A minibinder for coenzyme PQQ synthesis D

An arginine on one of the target's helices stood out at this site, paired with two glutamates of the starting binder while a binder phenylalanine lay against it. The target was coenzyme PQQ synthesis D from Thermodesulfobacteriota, possibly a single domain of that protein. The binder had 74 residues, with three helices and a short strand.

Target sequence: MQQPQSKADALCAVPVPMPGIRATVSDQGLVRISHPATLKPWLARLLPASVALPLRTLELDAMGTFVWNNIDGTATVDDLAHQVAEHYSCLPAEAQQAVAMFIRQLGQRGILGLR

Starting binder: MSEKEREIREAIEIGEENARELEEEPFLGWSKEEREESARNLRRVISLLKSGNPLAEEYKRRYAPYGQGFRIRD

A model of the two together, with the target as the first chain:
């Protein structure tokens, strides 16, 4: 996944779900995301492209579910951070870093891309 | 274990993993100093949660949204 060049670029990026990502909602109202396991680049070069990787499942907590439900293909990372800060009444600077970290974690798993 | 107790335990677990990531892994645009300050705030919230301090929810909401996010269910 392409990495932003600065904090300003990271905040202006727009998260979008990667193709083939499936999300469900648990009995508790939390989003669950299934994604293929990711491989380190050197290991991926050793396997045939046809090898199916096992699925991994994440369950988002309340804040993660809130952020996920607000990813609409147009909201920037900064937009999502403002929504978190307003909804949870938390400090804007903490919301920025927390949402950026969350988006990075999902991106590292191949769940989100950045535009 | 009550639902509240389970939620607190899980918040601590998620918070500890996120604090470690802030301390150990750089990401673009956030300096080591910024990450370490946020990790300290998060660890303060974790300590309040572990002790059952009534202020933990206010501090969690205000200073350390990193204690929320996701849980791994592999």
């Amino acid at each position: 996944m392409q990495q932003p060049q600065s904090k300003a670029d990271a905040l202006c990026a727009v998260p979008v779900p990667m193709p083939g990502i499936r999300a469900t909602v648990s009995d508790q109202g939390l989003v669950r995301i299934s994604h293929p396991a990711t491989l380190k680049p050197w290991l991926a070069r050793l396997l045939p492209a046809s090898v199916a990787l096992p699925l991994r499942t994440l369950e988002l907590d309340a804040m993660g579910t809130f952020v996920w439900n607000n990813i609409d293909g147009t909201a920037t990372v900064d937009d999502l951070a403002h929504q978190v800060a307003e909804h949870y009444s938390c400090l804007p600077a903490e919301a920025q870093q927390a949402v950026a970290m969350f988006i990075r974690q999902l991106g590292q798993r191949g769940i989100l891309g950045l535009r | 274990m009550s639902e509240k107790e389970r939620e607190i335990r899980e918040a601590i677990e998620i918070g500890e993993e996120n604090a470690r990531e802030l301390e150990e892994e750089p990401f673009l645009g956030w300096s080591k100093e910024e990450r370490e300050e946020s990790a300290r705030n998060l660890r303060r919230v974790i300590s309040l949660l572990k002790s059952g301090n009534p202020l933990a929810e206010e501090y969690k909401r205000r200073y350390a949204p990193y204690g929320q996010g996701f849980r791994i269910r592999d």

That arginine was target R104, and its partners were binder E21, E25 and F27. The binder's second helix met target E94 and Q97, its third reached target M63 and A98, and its tail paired backbone to backbone with target T57 through D61.

All structures and changes in binding here were predicted, and none was measured. Each round made one or more swaps in the reference, meaning the best binder up to that point.

Round 1. F27→D + Y66→F + D74→Q was expected to reduce affinity. In the reference, binder F27 lay against target Q97, M101 and R104, binder Y66 touched target A98, and binder D74 formed a salt bridge with target R56. The variant could not be placed reliably, so its contacts were unknown. Losing either the ring at 27 or the terminal salt bridge could have mattered.

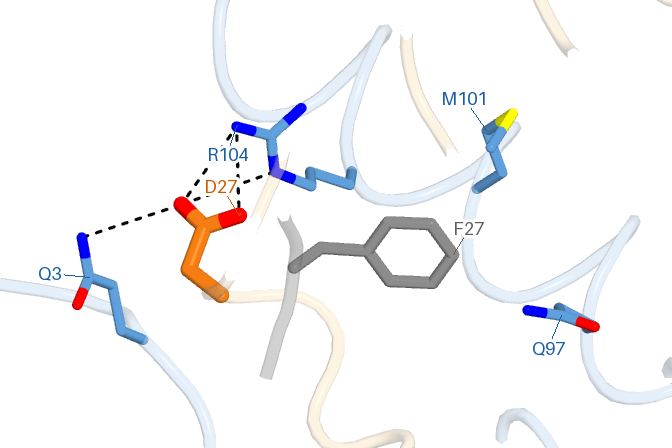
F27→D near target Q97, M101 and R104, with the old side chain gray, the new one orange and target residues blue. The close-ups each come from a single predicted structure, whose polar contacts are dashed; the description keeps to bonds found in a majority of the models.

Round 2. With L22→F + P26→L + Y66→D, the modelled interaction became much weaker. Binder L22, on the first helix, had rested on target M101, while P26 in the following loop had grazed target R104. No dependable pose emerged. Crowding at 22, a looser loop, or a new carboxylate near target E94 were all possible causes.

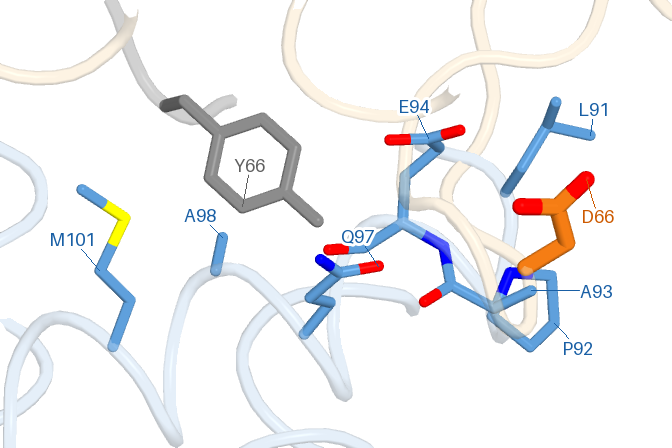
Y66→D near target E94, Q97 and A98, with the variant laid onto the earlier design's pose.

Round 3. L42→Q + P65→V was predicted to be helpful, and both swaps entered the reference. On the binder's second helix, L42 had made no lasting contact, whereas the glutamine amide hydrogen-bonded to target Q97. On the third helix, P65 had sat against target M63, C90, E94 and A98, and valine only brushed the first two. The pose also shifted, bringing binder L28 onto target A100 and R104 while binder E21 lost target M101 and Q105. The gain may have come from the new hydrogen bond or the repositioning, and neither swap could be credited alone.

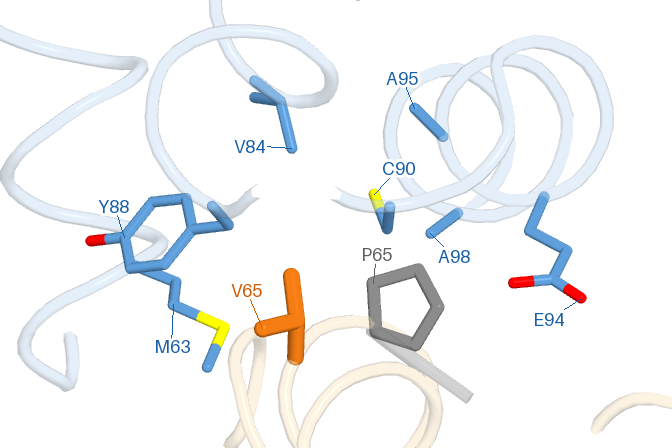
P65→V among target M63, C90, E94 and A98.

Round 4. S38→A strengthened the modelled interaction and was kept. By now this second-helix serine only skimmed target Q97. Alanine packed against that glutamine and hydrogen-bonded to it through the backbone. Farther away, binder G69 regained a backbone bond with target D61, and binder F70 moved from target M63, G64 and V67 to L58 and L60. A small, helix-favoring methyl group probably suited this close approach better than an underused hydroxyl.

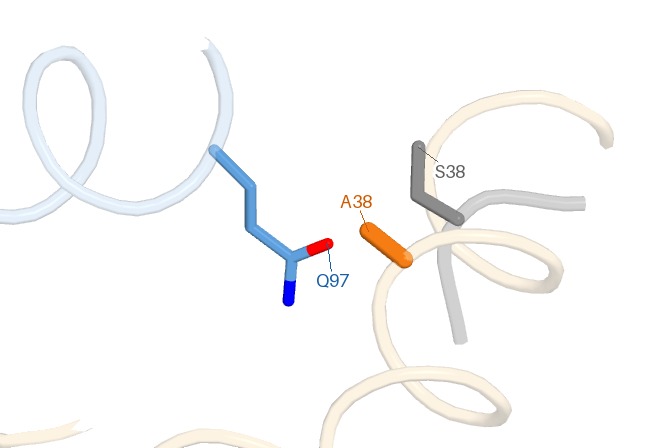
S38→A beside target Q97.

Round 5. L28→W + G69→H was predicted to be very harmful. Leucine in the binder's first loop had touched target A100 and R104, and tryptophan added target P4, A10, I103 and L114. Histidine at 69 kept the backbone bond to target D61, added another hydrogen bond there, and touched target M63 and F102. These richer contacts did not explain the loss.

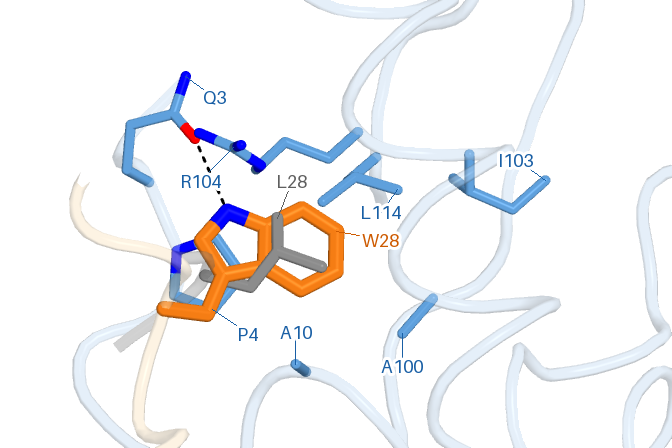
L28→W among target P4, A10, A100, I103, R104 and L114.

Round 6. L28→W alone was expected to reduce affinity sharply. The indole again reached target P4, A10, I103 and L114, but the contact with target A100 disappeared. At the other end of the interface, binder F70 lost target L106, and binder R73 stopped packing against target T57 and E59. Tryptophan was therefore enough to account for round 5, perhaps because its bulk disturbed how the rest of the binder settled.

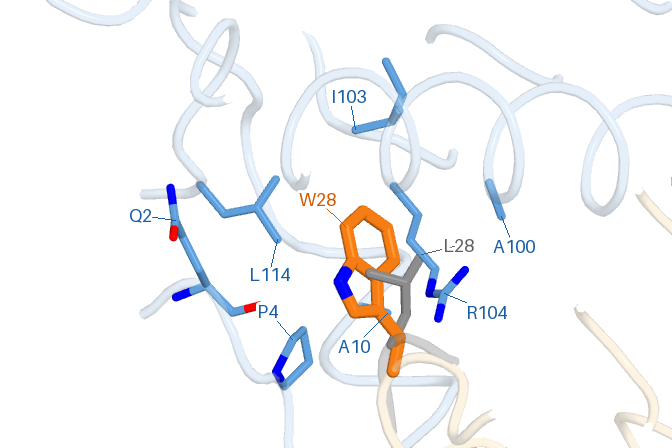
L28→W on its own, with target P4, A10, A100, I103, R104 and L114.

Round 7. F27→R + A38→S + D74→N left the modelled interaction far weaker. Binder F27 had covered target A100, M101 and R104, while the terminal D74 had only grazed target R56. The variant had no trustworthy pose. Arginine would have put a positive charge beside target R104, and serine reversed the swap from round 4, so either could have contributed.

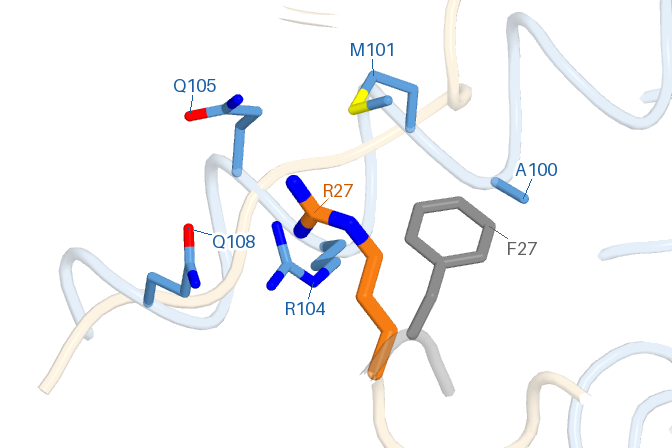
F27→R near target A100, M101 and R104, with the variant laid onto the earlier design's pose.

Round 8. R62→K was predicted to be harmless, with essentially no change in binding. Both side chains reached from the binder's third helix to form a salt bridge with target E94, suggesting that either positive group could serve. The reference kept its arginine.

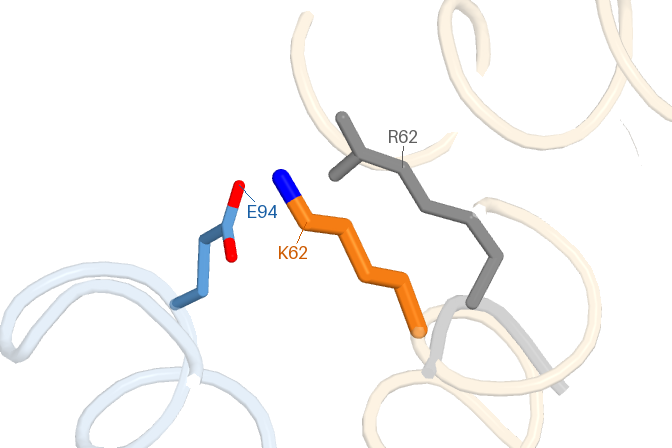
R62→K beside target E94.

Round 9. For F27→D alone, a large drop in affinity was expected. The variant could not be positioned with confidence, but this time the loss belonged to a single swap. Phenylalanine had offered a broad nonpolar face to target A100, M101 and R104. A short, charged aspartate presumably could not replace that packing, even with an arginine nearby to attract it.

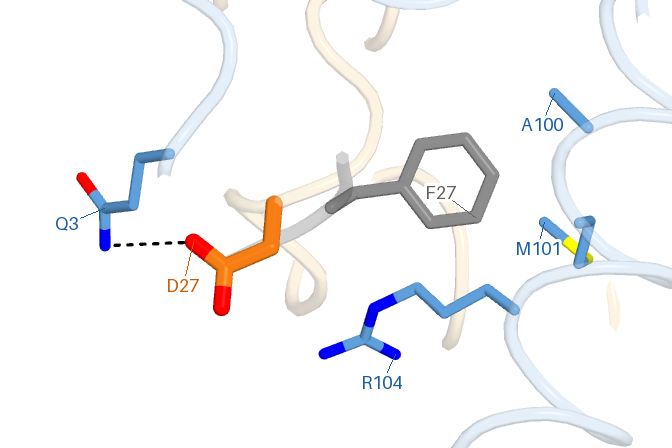
F27→D with target A100, M101 and R104.

Round 10. L28→W + Q68→M greatly weakened the modelled interaction. Tryptophan spread toward target P4, A10, I103 and L114 as before. In the loop after the binder's third helix, Q68 had scarcely reached target F102, whereas methionine nestled among target M63, V67, V84, A98, V99 and F102. That nonpolar setting looked suitable for methionine, but its own effect could not be read alongside a tryptophan already predicted to be damaging.

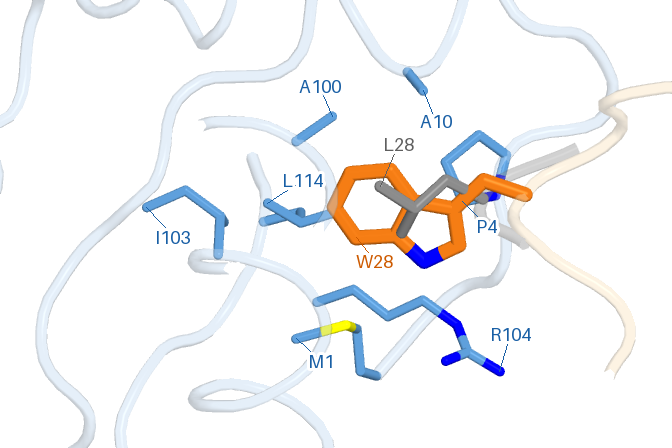
L28→W surrounded by target P4, A10, A100, I103, R104 and L114.

Round 11. P26→G + F27→D + L28→Y was predicted to be severely harmful. These binder loop residues had all engaged target R104, the proline through a backbone hydrogen bond and the others through packing. No reliable structure showed what replaced those contacts. Aspartate at 27 could have sufficed, given round 9, leaving the effects of a flexible glycine and a larger tyrosine unresolved.

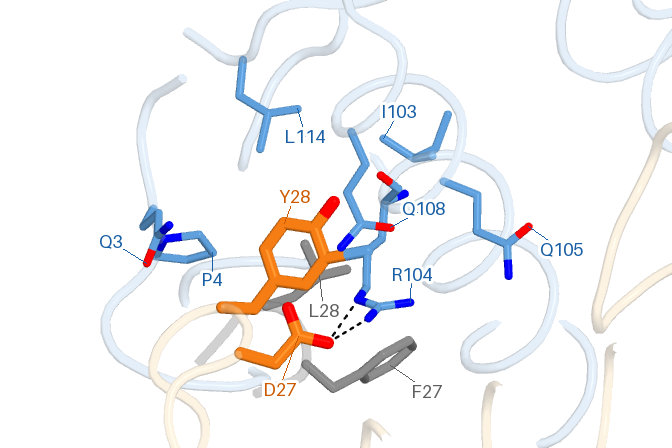
L28→Y and F27→D near target P4, I103, R104 and L114.

Round 12. After E21→Q + F27→I, the modelled interaction was much weaker. On the binder's first helix, E21 had made a salt bridge with target R104 and a hydrogen bond with target Q105. Glutamine offered only a hydrogen bond to the arginine. Isoleucine still touched target R104 but missed A100 and M101, and binder L28 lost its packing too. Both the missing charge and the missing flat ring were plausible causes.

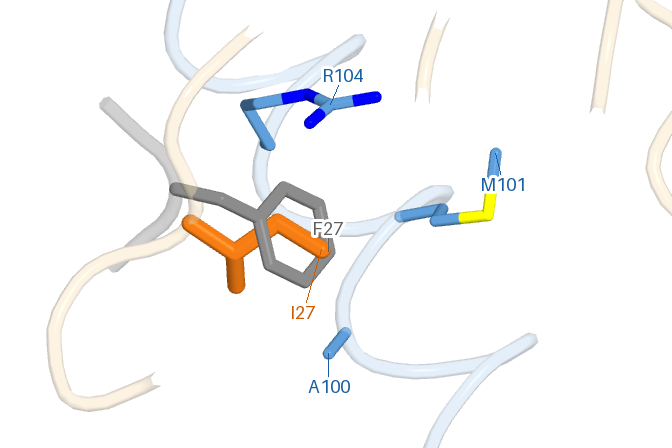
F27→I near target A100, M101 and R104.

Round 13. E34→Q was expected to reduce affinity substantially. On the binder's second helix, both glutamate and glutamine lay against target K7, so the local contacts did not explain the difference. Because the two side chains have nearly the same shape, lost attraction to the lysine was a reasonable inference, although the reference showed no salt bridge there.

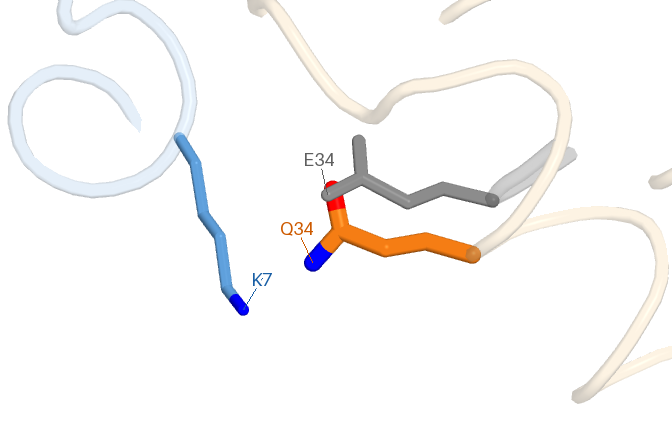
E34→Q beside target K7.

Round 14. W30→F was predicted to do considerable harm. Tryptophan in the binder's first loop had rested on target K7 and A100. Phenylalanine kept both and added target Q96 and Q97, but the pose moved. Binder E34 gained a salt bridge with target K7, among other new contacts, while backbone hydrogen bonds from binder P26 to target R104 and from binder A38 to target Q97 vanished. The larger ring may have held the binder in a more favorable orientation.

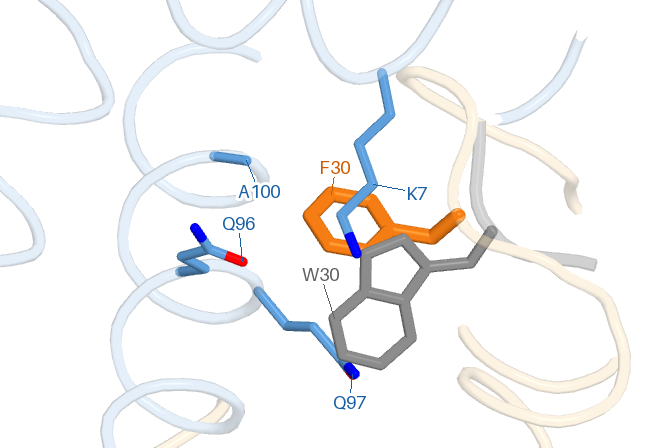
W30→F with target K7, Q96, Q97 and A100, with the old binder laid onto the new pose.

Round 15. F27→Y + R61→I made the modelled interaction far weaker. Binder R61, on the third helix, had made only glancing contact with target Y88 and S89. The variant's placement was too uncertain to interpret. A hydroxyl might have fitted poorly where binder F27 met target A100, M101 and R104, but a β-branched isoleucine in the helix could also have been responsible.

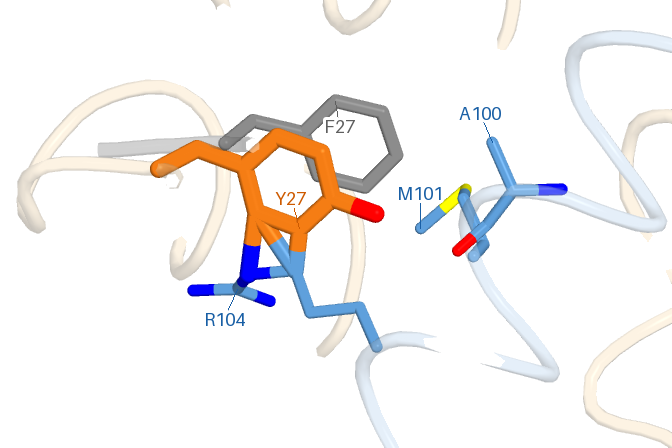
F27→Y near target A100, M101 and R104.

Round 16. G67→L + Q68→M + G69→H was expected to enhance affinity, and all three swaps were carried forward. Leucine, at the end of the binder's third helix, just brushed target D61, where glycine had made no steady contact. Methionine replaced a marginal contact with packing against target M63, G64, V67, A98, V99 and F102. Histidine preserved the backbone pairing with target D61 and added hydrogen bonds and packing there. Filling a nonpolar pocket while engaging its polar rim probably helped, though no swap was isolated. The methionine and histidine had each appeared earlier with L28→W, which may have masked any benefit.

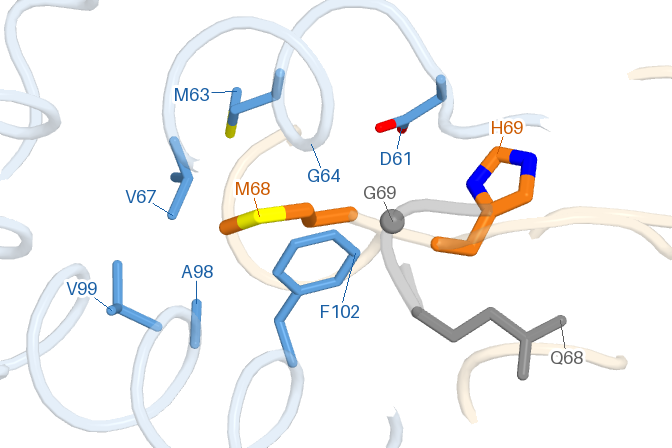
G69→H and Q68→M with target D61, M63, G64, V67, A98, V99 and F102.

Round 17. Y66→F + M68→D was predicted to be highly harmful. Either ring at binder position 66 lay against target E94. Aspartate, however, abandoned the pocket that methionine had filled and only grazed target D61, itself negatively charged. Binder H69 also lost a hydrogen bond to that residue. Emptying the pocket seemed the likelier cause, although the missing tyrosine hydroxyl could not be ruled out.

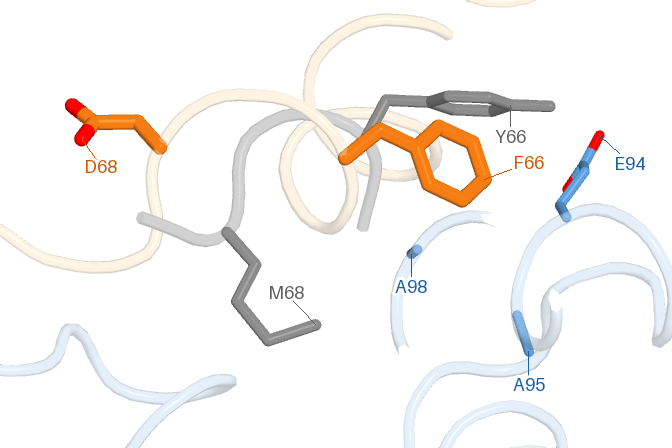
M68→D and Y66→F near target E94, A95 and A98, with the old binder laid onto the new pose.

Round 18. V65→S + M68→K brought a steep fall in expected affinity. In the reference, binder V65 now sat against target M63, C90, E94 and A98, but serine hardly reached the first of these. Lysine, like aspartate before it, stayed out of the pocket and skimmed target D61. The two rounds suggested that this patch disfavored burying either charge, though each included a second swap.

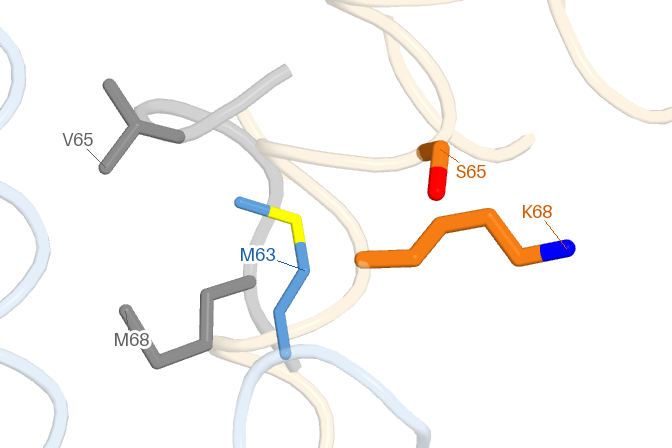
M68→K and V65→S near target M63, with the old binder laid onto the new pose.

Round 19. With L28→Y + F70→Y + I72→V, the modelled interaction weakened greatly, and the reference stood. Tyrosine at 28 reached target P4, A10 and L114, much as tryptophan had. On the binder's strand, tyrosine at 70 gave up target Q105 but hydrogen-bonded to target R109, and valine retained isoleucine's contact with target L58. The resemblance to round 6 pointed to the aromatic at 28, without clearing the strand swaps.

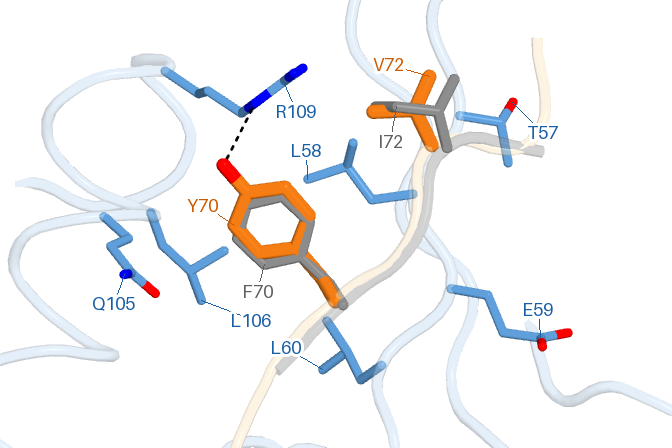
F70→Y and I72→V with target L58, L60, Q105, L106 and R109.

The best design was the one from round 16, predicted to bind far more strongly than the start. It carried S38→A + L42→Q + P65→V + G67→L + Q68→M + G69→H.

Final binder: MSEKEREIREAIEIGEENARELEEEPFLGWSKEEREEAARNQRRVISLLKSGNPLAEEYKRRYAVYLMHFRIRD

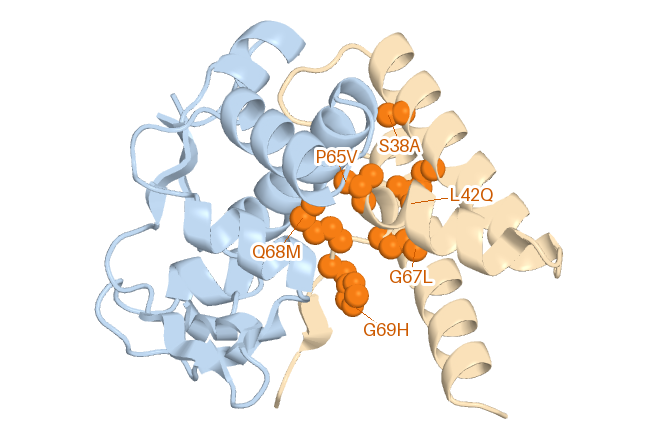
The whole final complex, with the target pale blue, the binder pale orange and side chains that differ from the start as orange spheres.

Around target R104, the predictions favored binder glutamates at 21 and 25 beside a closely fitted nonpolar loop: phenylalanine at 27, leucine at 28 and tryptophan at 30. Single swaps argued against aspartate at 27, tryptophan at 28 and a smaller ring at 30, even though the last two touched more of the target. Along the binder's helices, the predictions favored a negative charge at 34 near target K7 and a small alanine at 38 against target Q97, and accepted either arginine or lysine at 62 opposite target E94.

At the other end of the site, where the evidence came from combined swaps, the favored binder had valine at 65, a flexible nonpolar methionine at 68 in the pocket by target V67 and F102, and histidine at 69 bonding to target D61. Its tail stayed paired with the target's strand, with binder F70 and I72 covering target L58. The main things to avoid, by these predictions, were charges in the nonpolar patches, neutralizing the glutamates that faced target K7 and R104, and extra bulk at binder position 28.